User: The target is a DUF6970 domain-containing protein from Cytophagales: MRLVGLLILGIVFLSSSCKEENADIKEVPDCINALIEEIKAEPVWNPPAKVYQYQFEGETVYFVPQRCCDIPGTLYNESCQAICAPDGGLTGGGDGKCPNFFDDSTNEKLIWEDNRSE
My starting design is a 78-residue minibinder: GLSEEERERYIKIFDETKDEIERVQARLQILQGIMRGLLAQKGAGDKEYKRYRRDYMRDMETYKYLKEKYRKLWLKLQ

Here is the predicted structure of the unmutated complex.
Amino acid sequence: MRLVGLLILGIVFLSSSCKEENADIKEVPDCINALIEEIKAEPVWNPPAKVYQYQFEGETVYFVPQRCCDIPGTLYNESCQAICAPDGGLTGGGDGKCPNFFDDSTNEKLIWEDNRSE
Amino acid sequence: GLSEEERERYIKIFDETKDEIERVQARLQILQGIMRGLLAQKGAGDKEYKRYRRDYMRDMETYKYLKEKYRKLWLKLQ
């Protein structure tokens, strides 16, 4: 009876640790990669572009920070539809459609950064 | 030294960078006004105040970047 309890715990422990860590590598949408390629085809932005990944409201989203000048940051869903501008714009504060984004988003990852000089 | 074409290109970028610096400075002033009002009315712990403060800090980093870019361009054109 005591040996059966140990085997059950060992099986559960092994199965929970291996499968979930690789999902993030496969989840960058092709349309986000296409967006990055379009940015690379342009002159380097001011400041240079970045793409971040977050979890927000139960979904994976992609944030491209503002660029000078008066161009706000853009938050995209996994289908590359623009959801909102979380910050930036002419008067700051974004477009008001996602006022809680930076407070409520989690799991920030920098997935690409433009490192071209000049 | 720079070719004539390179010099003309750098002069254009130099002038555009100056304009961008002025635009960021203007926005920093707007954000400071908004932040002062929120600080007086709601205090430093207010979520709206913190949101605009985040915008201000991001614009300060852009300002620093543009000022350094401007300095480097000025040196290239000497």
How does it sit?

Expert: All structures and binding effects here are computed, not measured. Two binder helices lie against a site made mostly of loops. The first meets target N46, C68, C69 and G89. The second stretches from target P99 and F102, past a glycine-rich loop and Q66, to N46, P47 and P48.

User: Taking that design as the reference, would K to M at position 47 likely compromise its hold?

Expert: Binder K47, in the second helix, only grazes target D103. Yes, the predicted hold is far weaker. The variant has no reliable placement, and so marginal a contact hardly explains the loss.

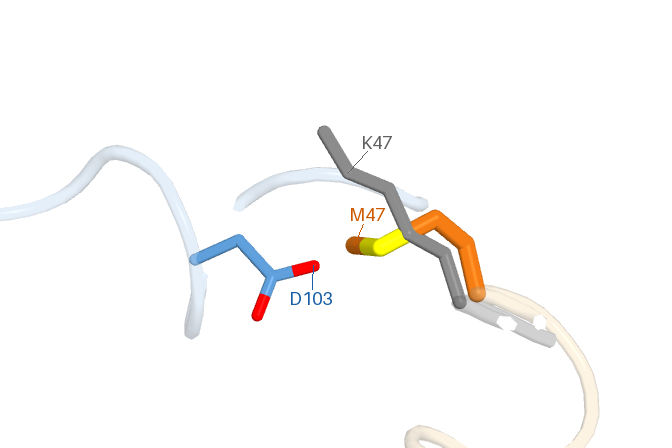
K to M at position 47, overlaid on the reference pose near target D103, with the old side chain gray, the new orange and target residues blue. In every panel, a dashed line is a polar contact in that particular model; only those that persist from model to model count as bonds in the text.

User: In which direction do Y to L at position 52 and Y to S at position 65 push binding?

Expert: Binder Y52 rests on target G92 and G93, and binder Y65 on target N46, P47 and P48. Predicted binding goes sharply downward, leaving the pose uncertain. Smaller side chains may cover these loops poorly, though neither mutation is isolated.

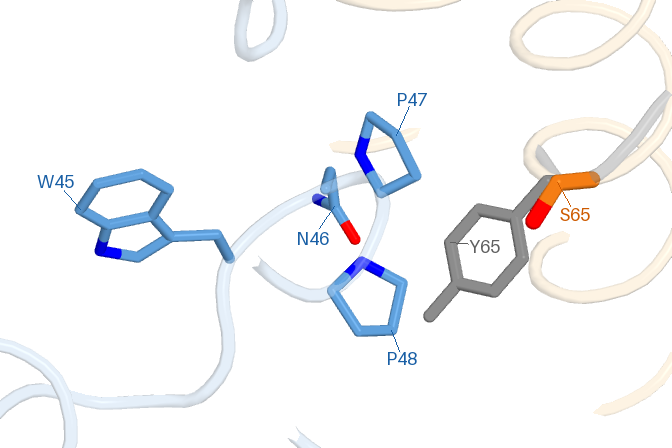
Y to S at position 65, overlaid on the reference pose beside target W45, N46, P47 and P48.

User: Briefly: R to I at position 23, R to K at position 58, and binding?

Expert: Binder R23 touches target C69, while binder R58 meets target Q66 and forms a salt bridge with D87. The pair greatly impairs modelled binding. No dependable pose emerges, and either mutation could be responsible.

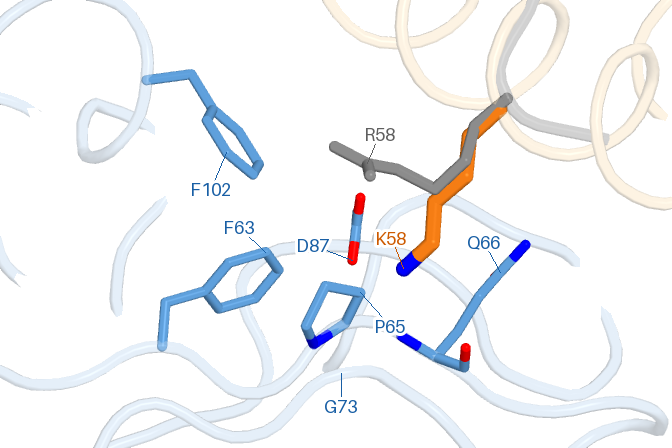
R to K at position 58, overlaid on the reference pose near target F63, Q66 and D87.

User: With L to N at position 31, does the binder become less sticky?

Expert: Binder L31, in the first helix, brushes target T91 and G92. Yes, it is predicted to be much less sticky, with no settled placement. Asparagine is polar and a poor helix former, so it may disturb the helix.

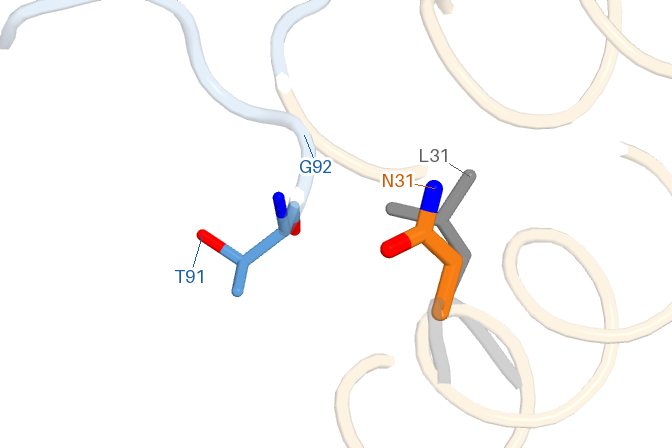
L to N at position 31, overlaid on the reference pose beside target T91 and G92.

User: Is binding preserved, improved or reduced following R to L at position 54?

Expert: Binder R54 lies against target F102. Computed binding is greatly reduced, and the new contacts are unclear. Arginine's flat, charged tip may suit the aromatic ring in a way leucine cannot.

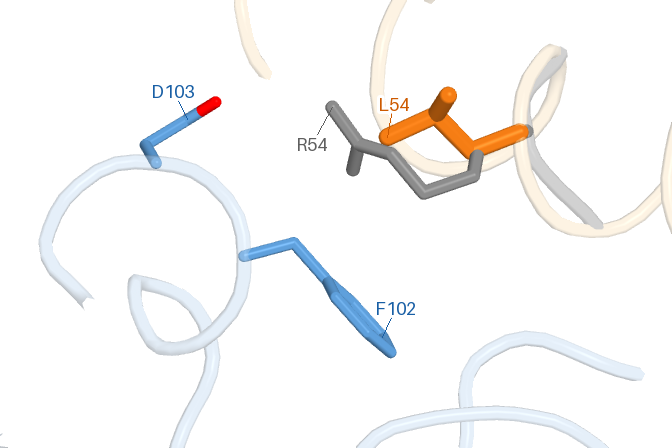
R to L at position 54, overlaid on the reference pose near target F102 and D103.

User: Estimate whether I to Q at position 34 improves, impairs or maintains binding.

Expert: Binder I34 just reaches target T91. The mutation is expected to impair binding, though less severely than the earlier ones. The pose is unresolved, but a nonpolar side chain may better suit that threonine's methyl group.

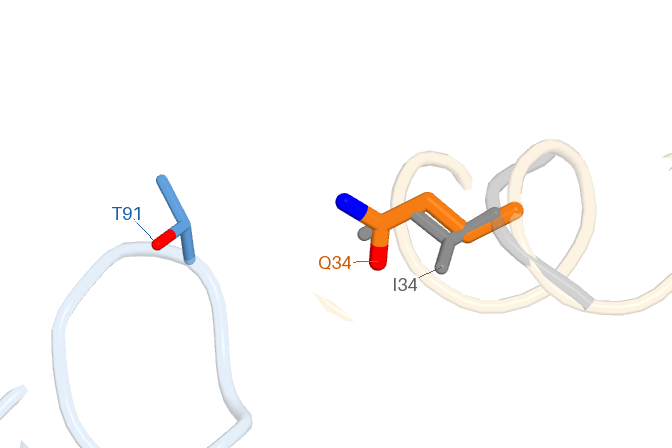
I to Q at position 34, overlaid on the reference pose beside target T91.

User: Would R to L at position 51 likely compromise the hold?

Expert: Binder R51 leans on target P99. Yes, the modelled hold weakens greatly, without a trustworthy pose. Leucine may be too short to lie along the proline ring.

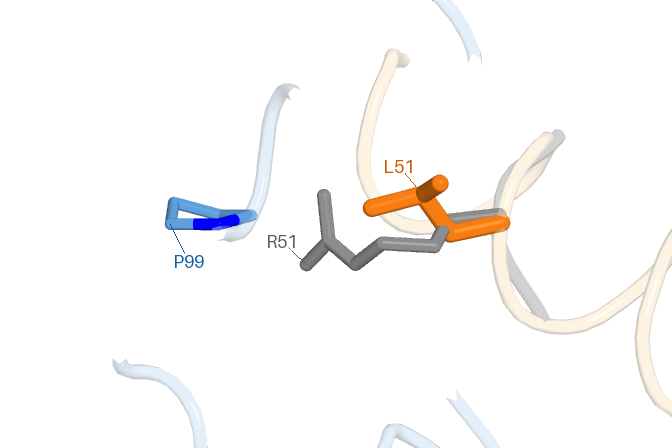
R to L at position 51, overlaid on the reference pose near target P99.

User: Which way do I to L at position 30 and L to Q at position 31 push binding?

Expert: Binder I30 has no lasting target contact, and L31 skims target T91 and G92. Predicted binding falls steeply, and the placement is uncertain. Both polar replacements at 31 accompany losses, suggesting a hydrophobic role, although the mutation at 30 may contribute.

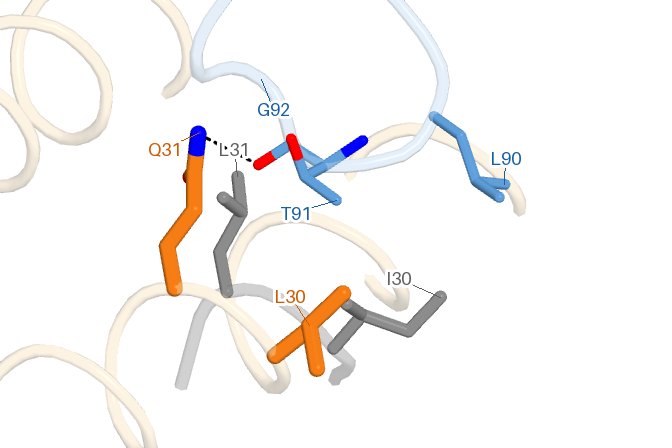
I to L at position 30 and L to Q at position 31, with target L90, T91 and G92.

User: In short, what does V to Q at position 24 do?

Expert: Binder V24 lightly touches target C68 and C69. The mutation strongly impairs computed binding. No clear pose shows why, though a longer, polar side chain might fit badly beside the cysteines.

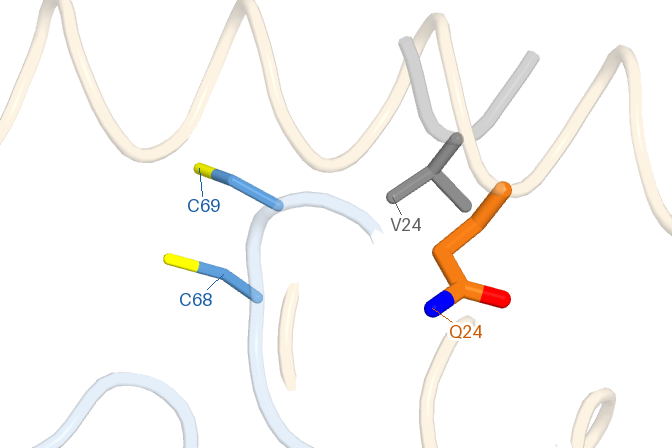
V to Q at position 24, with target C68 and C69.

User: Does L to A at position 66 make the binder less sticky?

Expert: Binder L66 sits against target N46. Yes, far less sticky in the prediction, with no firm placement. Alanine probably leaves that asparagine less covered.

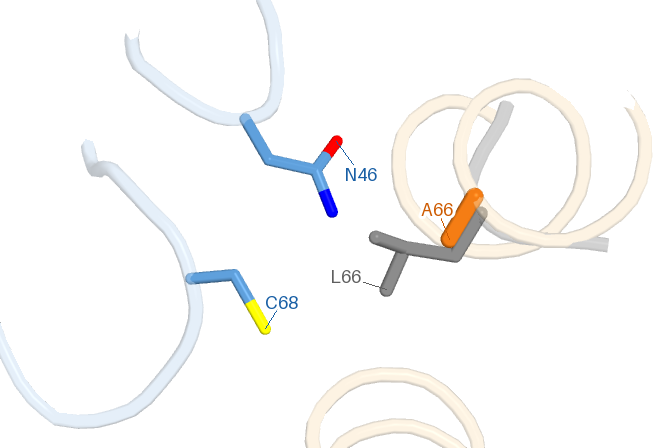
L to A at position 66, with target N46 and C68.

User: Does E to K at position 61 preserve, improve or reduce binding?

Expert: Binder E61, in the second helix, makes no consistent target contact. Predicted binding is nevertheless much reduced, and the pose is in doubt. The contacts do not explain the cost of this charge reversal. The starting design remains the reference.

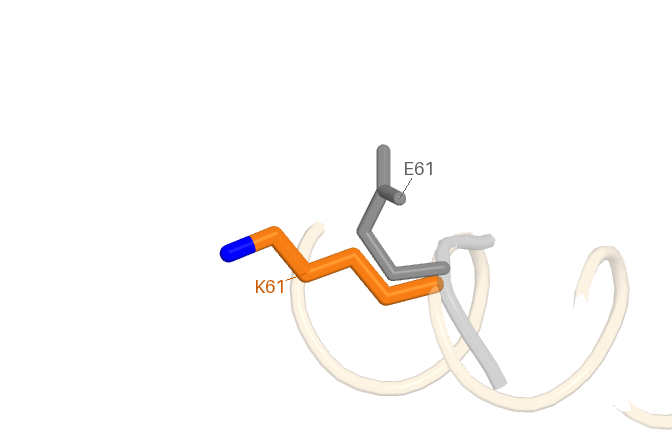
E to K at position 61, overlaid on the reference pose, with no target residue close enough to draw.

User: What is your estimate for Y to R at position 52?

Expert: Binder Y52 covers target G92 and G93. The mutation is expected to improve binding greatly, and this variant becomes the reference. Arginine keeps that packing and adds a hydrogen bond to the target's T91 backbone, while binder R27 and I34 settle against target L90 and T91, respectively. A long hydrogen-bond donor probably suits this loop's accessible carbonyls.

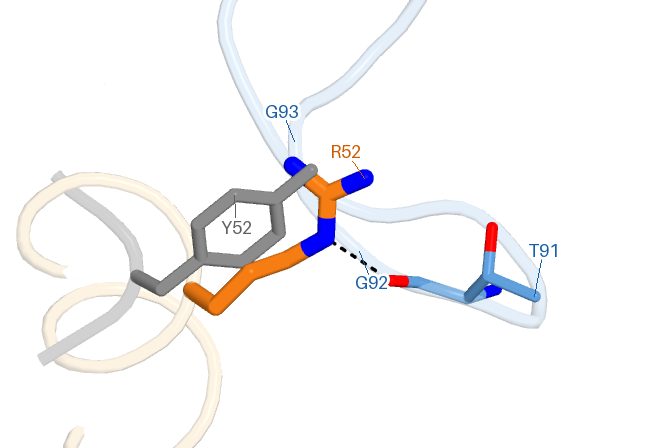
Y to R at position 52, with target T91, G92 and G93.

User: Would D to T at position 55 likely loosen the hold?

Expert: Binder D55 touches target G92 and the similarly charged D87, and hydrogen-bonds to the backbone of target G88 and G93. Loosening is unlikely: the predicted hold stays about the same, so the reference keeps D55. Threonine packs against target G88 and G92 and bonds to their backbone. Binder K50 gains a salt bridge to target D103, and binder R58 touches target F63. Relief from repulsion may offset the lost contacts.

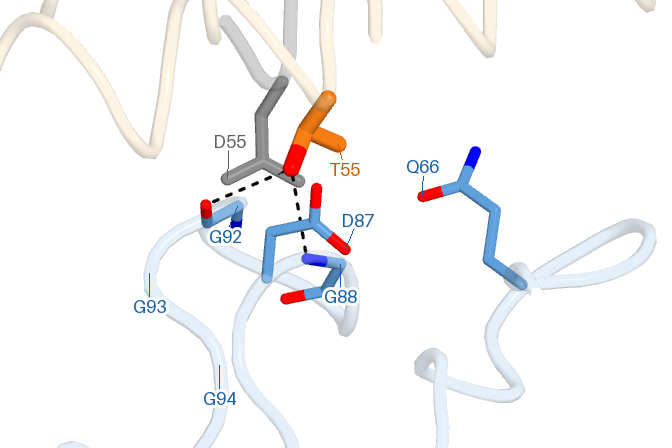
D to T at position 55, with target D87, G88, G92 and G93.

User: In which direction do Y to W at position 65 and L to H at position 66 push binding?

Expert: Binder Y65 lies over target N46, P47 and P48, and binder L66 shares the N46 contact. Modelled binding goes far downward, so the reference stands. Tryptophan covers both prolines and hydrogen-bonds to target N46, which histidine also touches. However, binder E20 loses target N46, C68 and C69, suggesting that the pair disturbs the neighbouring helix's fit.

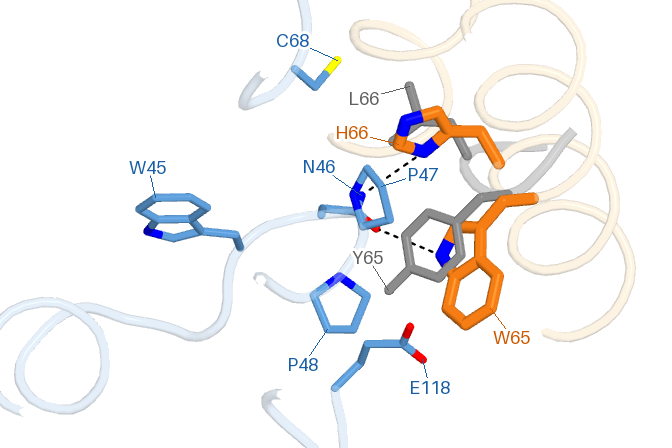
Y to W at position 65 and L to H at position 66, with target N46, P47, P48 and C68.

User: Briefly: R to Q at position 58, Y to W at position 65, and binding?

Expert: Binder R58 touches target Q66 and pairs with D87, while binder Y65 covers target N46 through P48. Together the mutations improve predicted binding, and both enter the reference. Glutamine keeps the Q66 contact without the salt bridge, and tryptophan keeps tyrosine's packing while hydrogen-bonding to target N46. Binder D55 stops pressing against target D87 and replaces binder D59 in bonding to target Q66. Neither mutation earns the credit alone, but the result suggests histidine was the previous variant's liability.

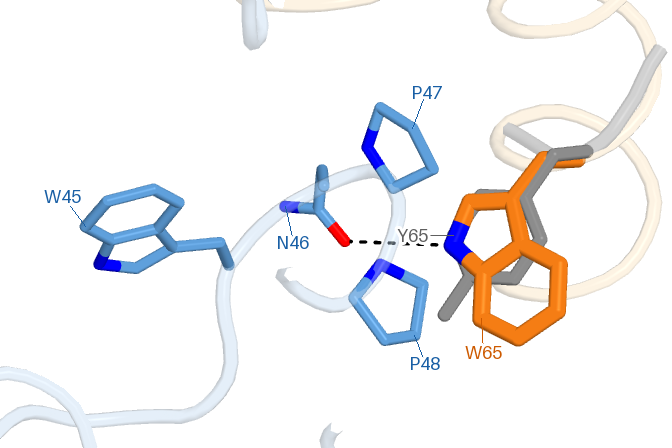
Y to W at position 65, with target W45, N46, P47 and P48.

User: Is binding preserved, improved or reduced following E to M at position 20?

Expert: Binder E20 hydrogen-bonds to target N46 and rests on C68 and C69. Computed binding is improved, and the mutation is carried forward. Methionine gives up the hydrogen bond but nestles against all three. A flexible, nonpolar chain probably suits the cysteines and avoids partly burying a charge.

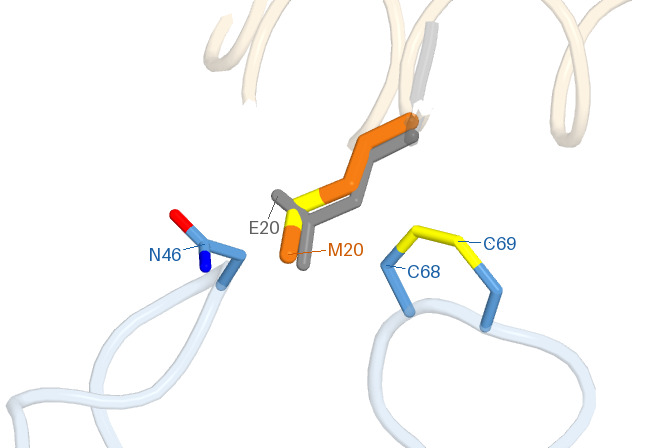
E to M at position 20, with target N46, C68 and C69.

User: Which design comes out best overall?

Expert: The variant carrying M20, R52, Q58 and W65 is predicted to bind far better than the start, with a confidently modelled interface: GLSEEERERYIKIFDETKDMIERVQARLQILQGIMRGLLAQKGAGDKEYKRRRRDYMQDMETYKWLKEKYRKLWLKLQ

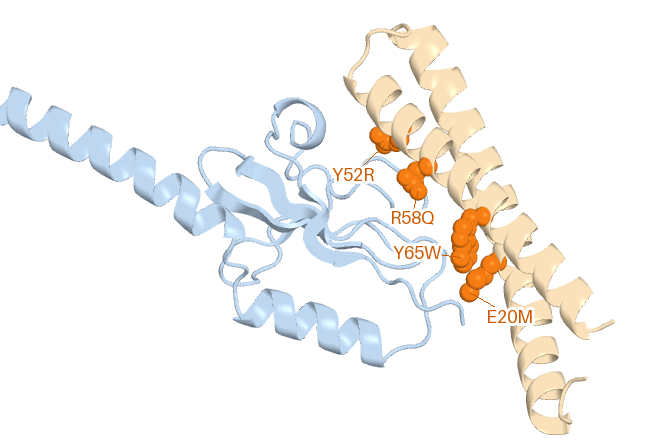
The final complex, with the target pale blue, the binder pale orange and side chains that differ from the start as orange spheres.

User: What does this target want from a binder?

Expert: The predictions favor hydrogen bonds to its glycine-rich loop's backbone, from binder R27, R52 and a short polar residue at 55, with binder I30 and I34 against target L90 and T91. Around target N46 they favor broad packing: binder M20 by the cysteines, a large aromatic at 65 over the prolines, and L66 alongside, with K69 supplying a hydrogen bond. Long arginines at binder 51 and 54 suit target P99 and F102, and binder R23 pairs with target D70. Position 58 can be neutral, at least alongside W65.

They disfavor polar replacements at binder 24, 31 and 34, leucine at 51 or 54, and alanine or possibly histidine at 66. They also favor keeping binder K47 and E61, although contacts do not reveal why.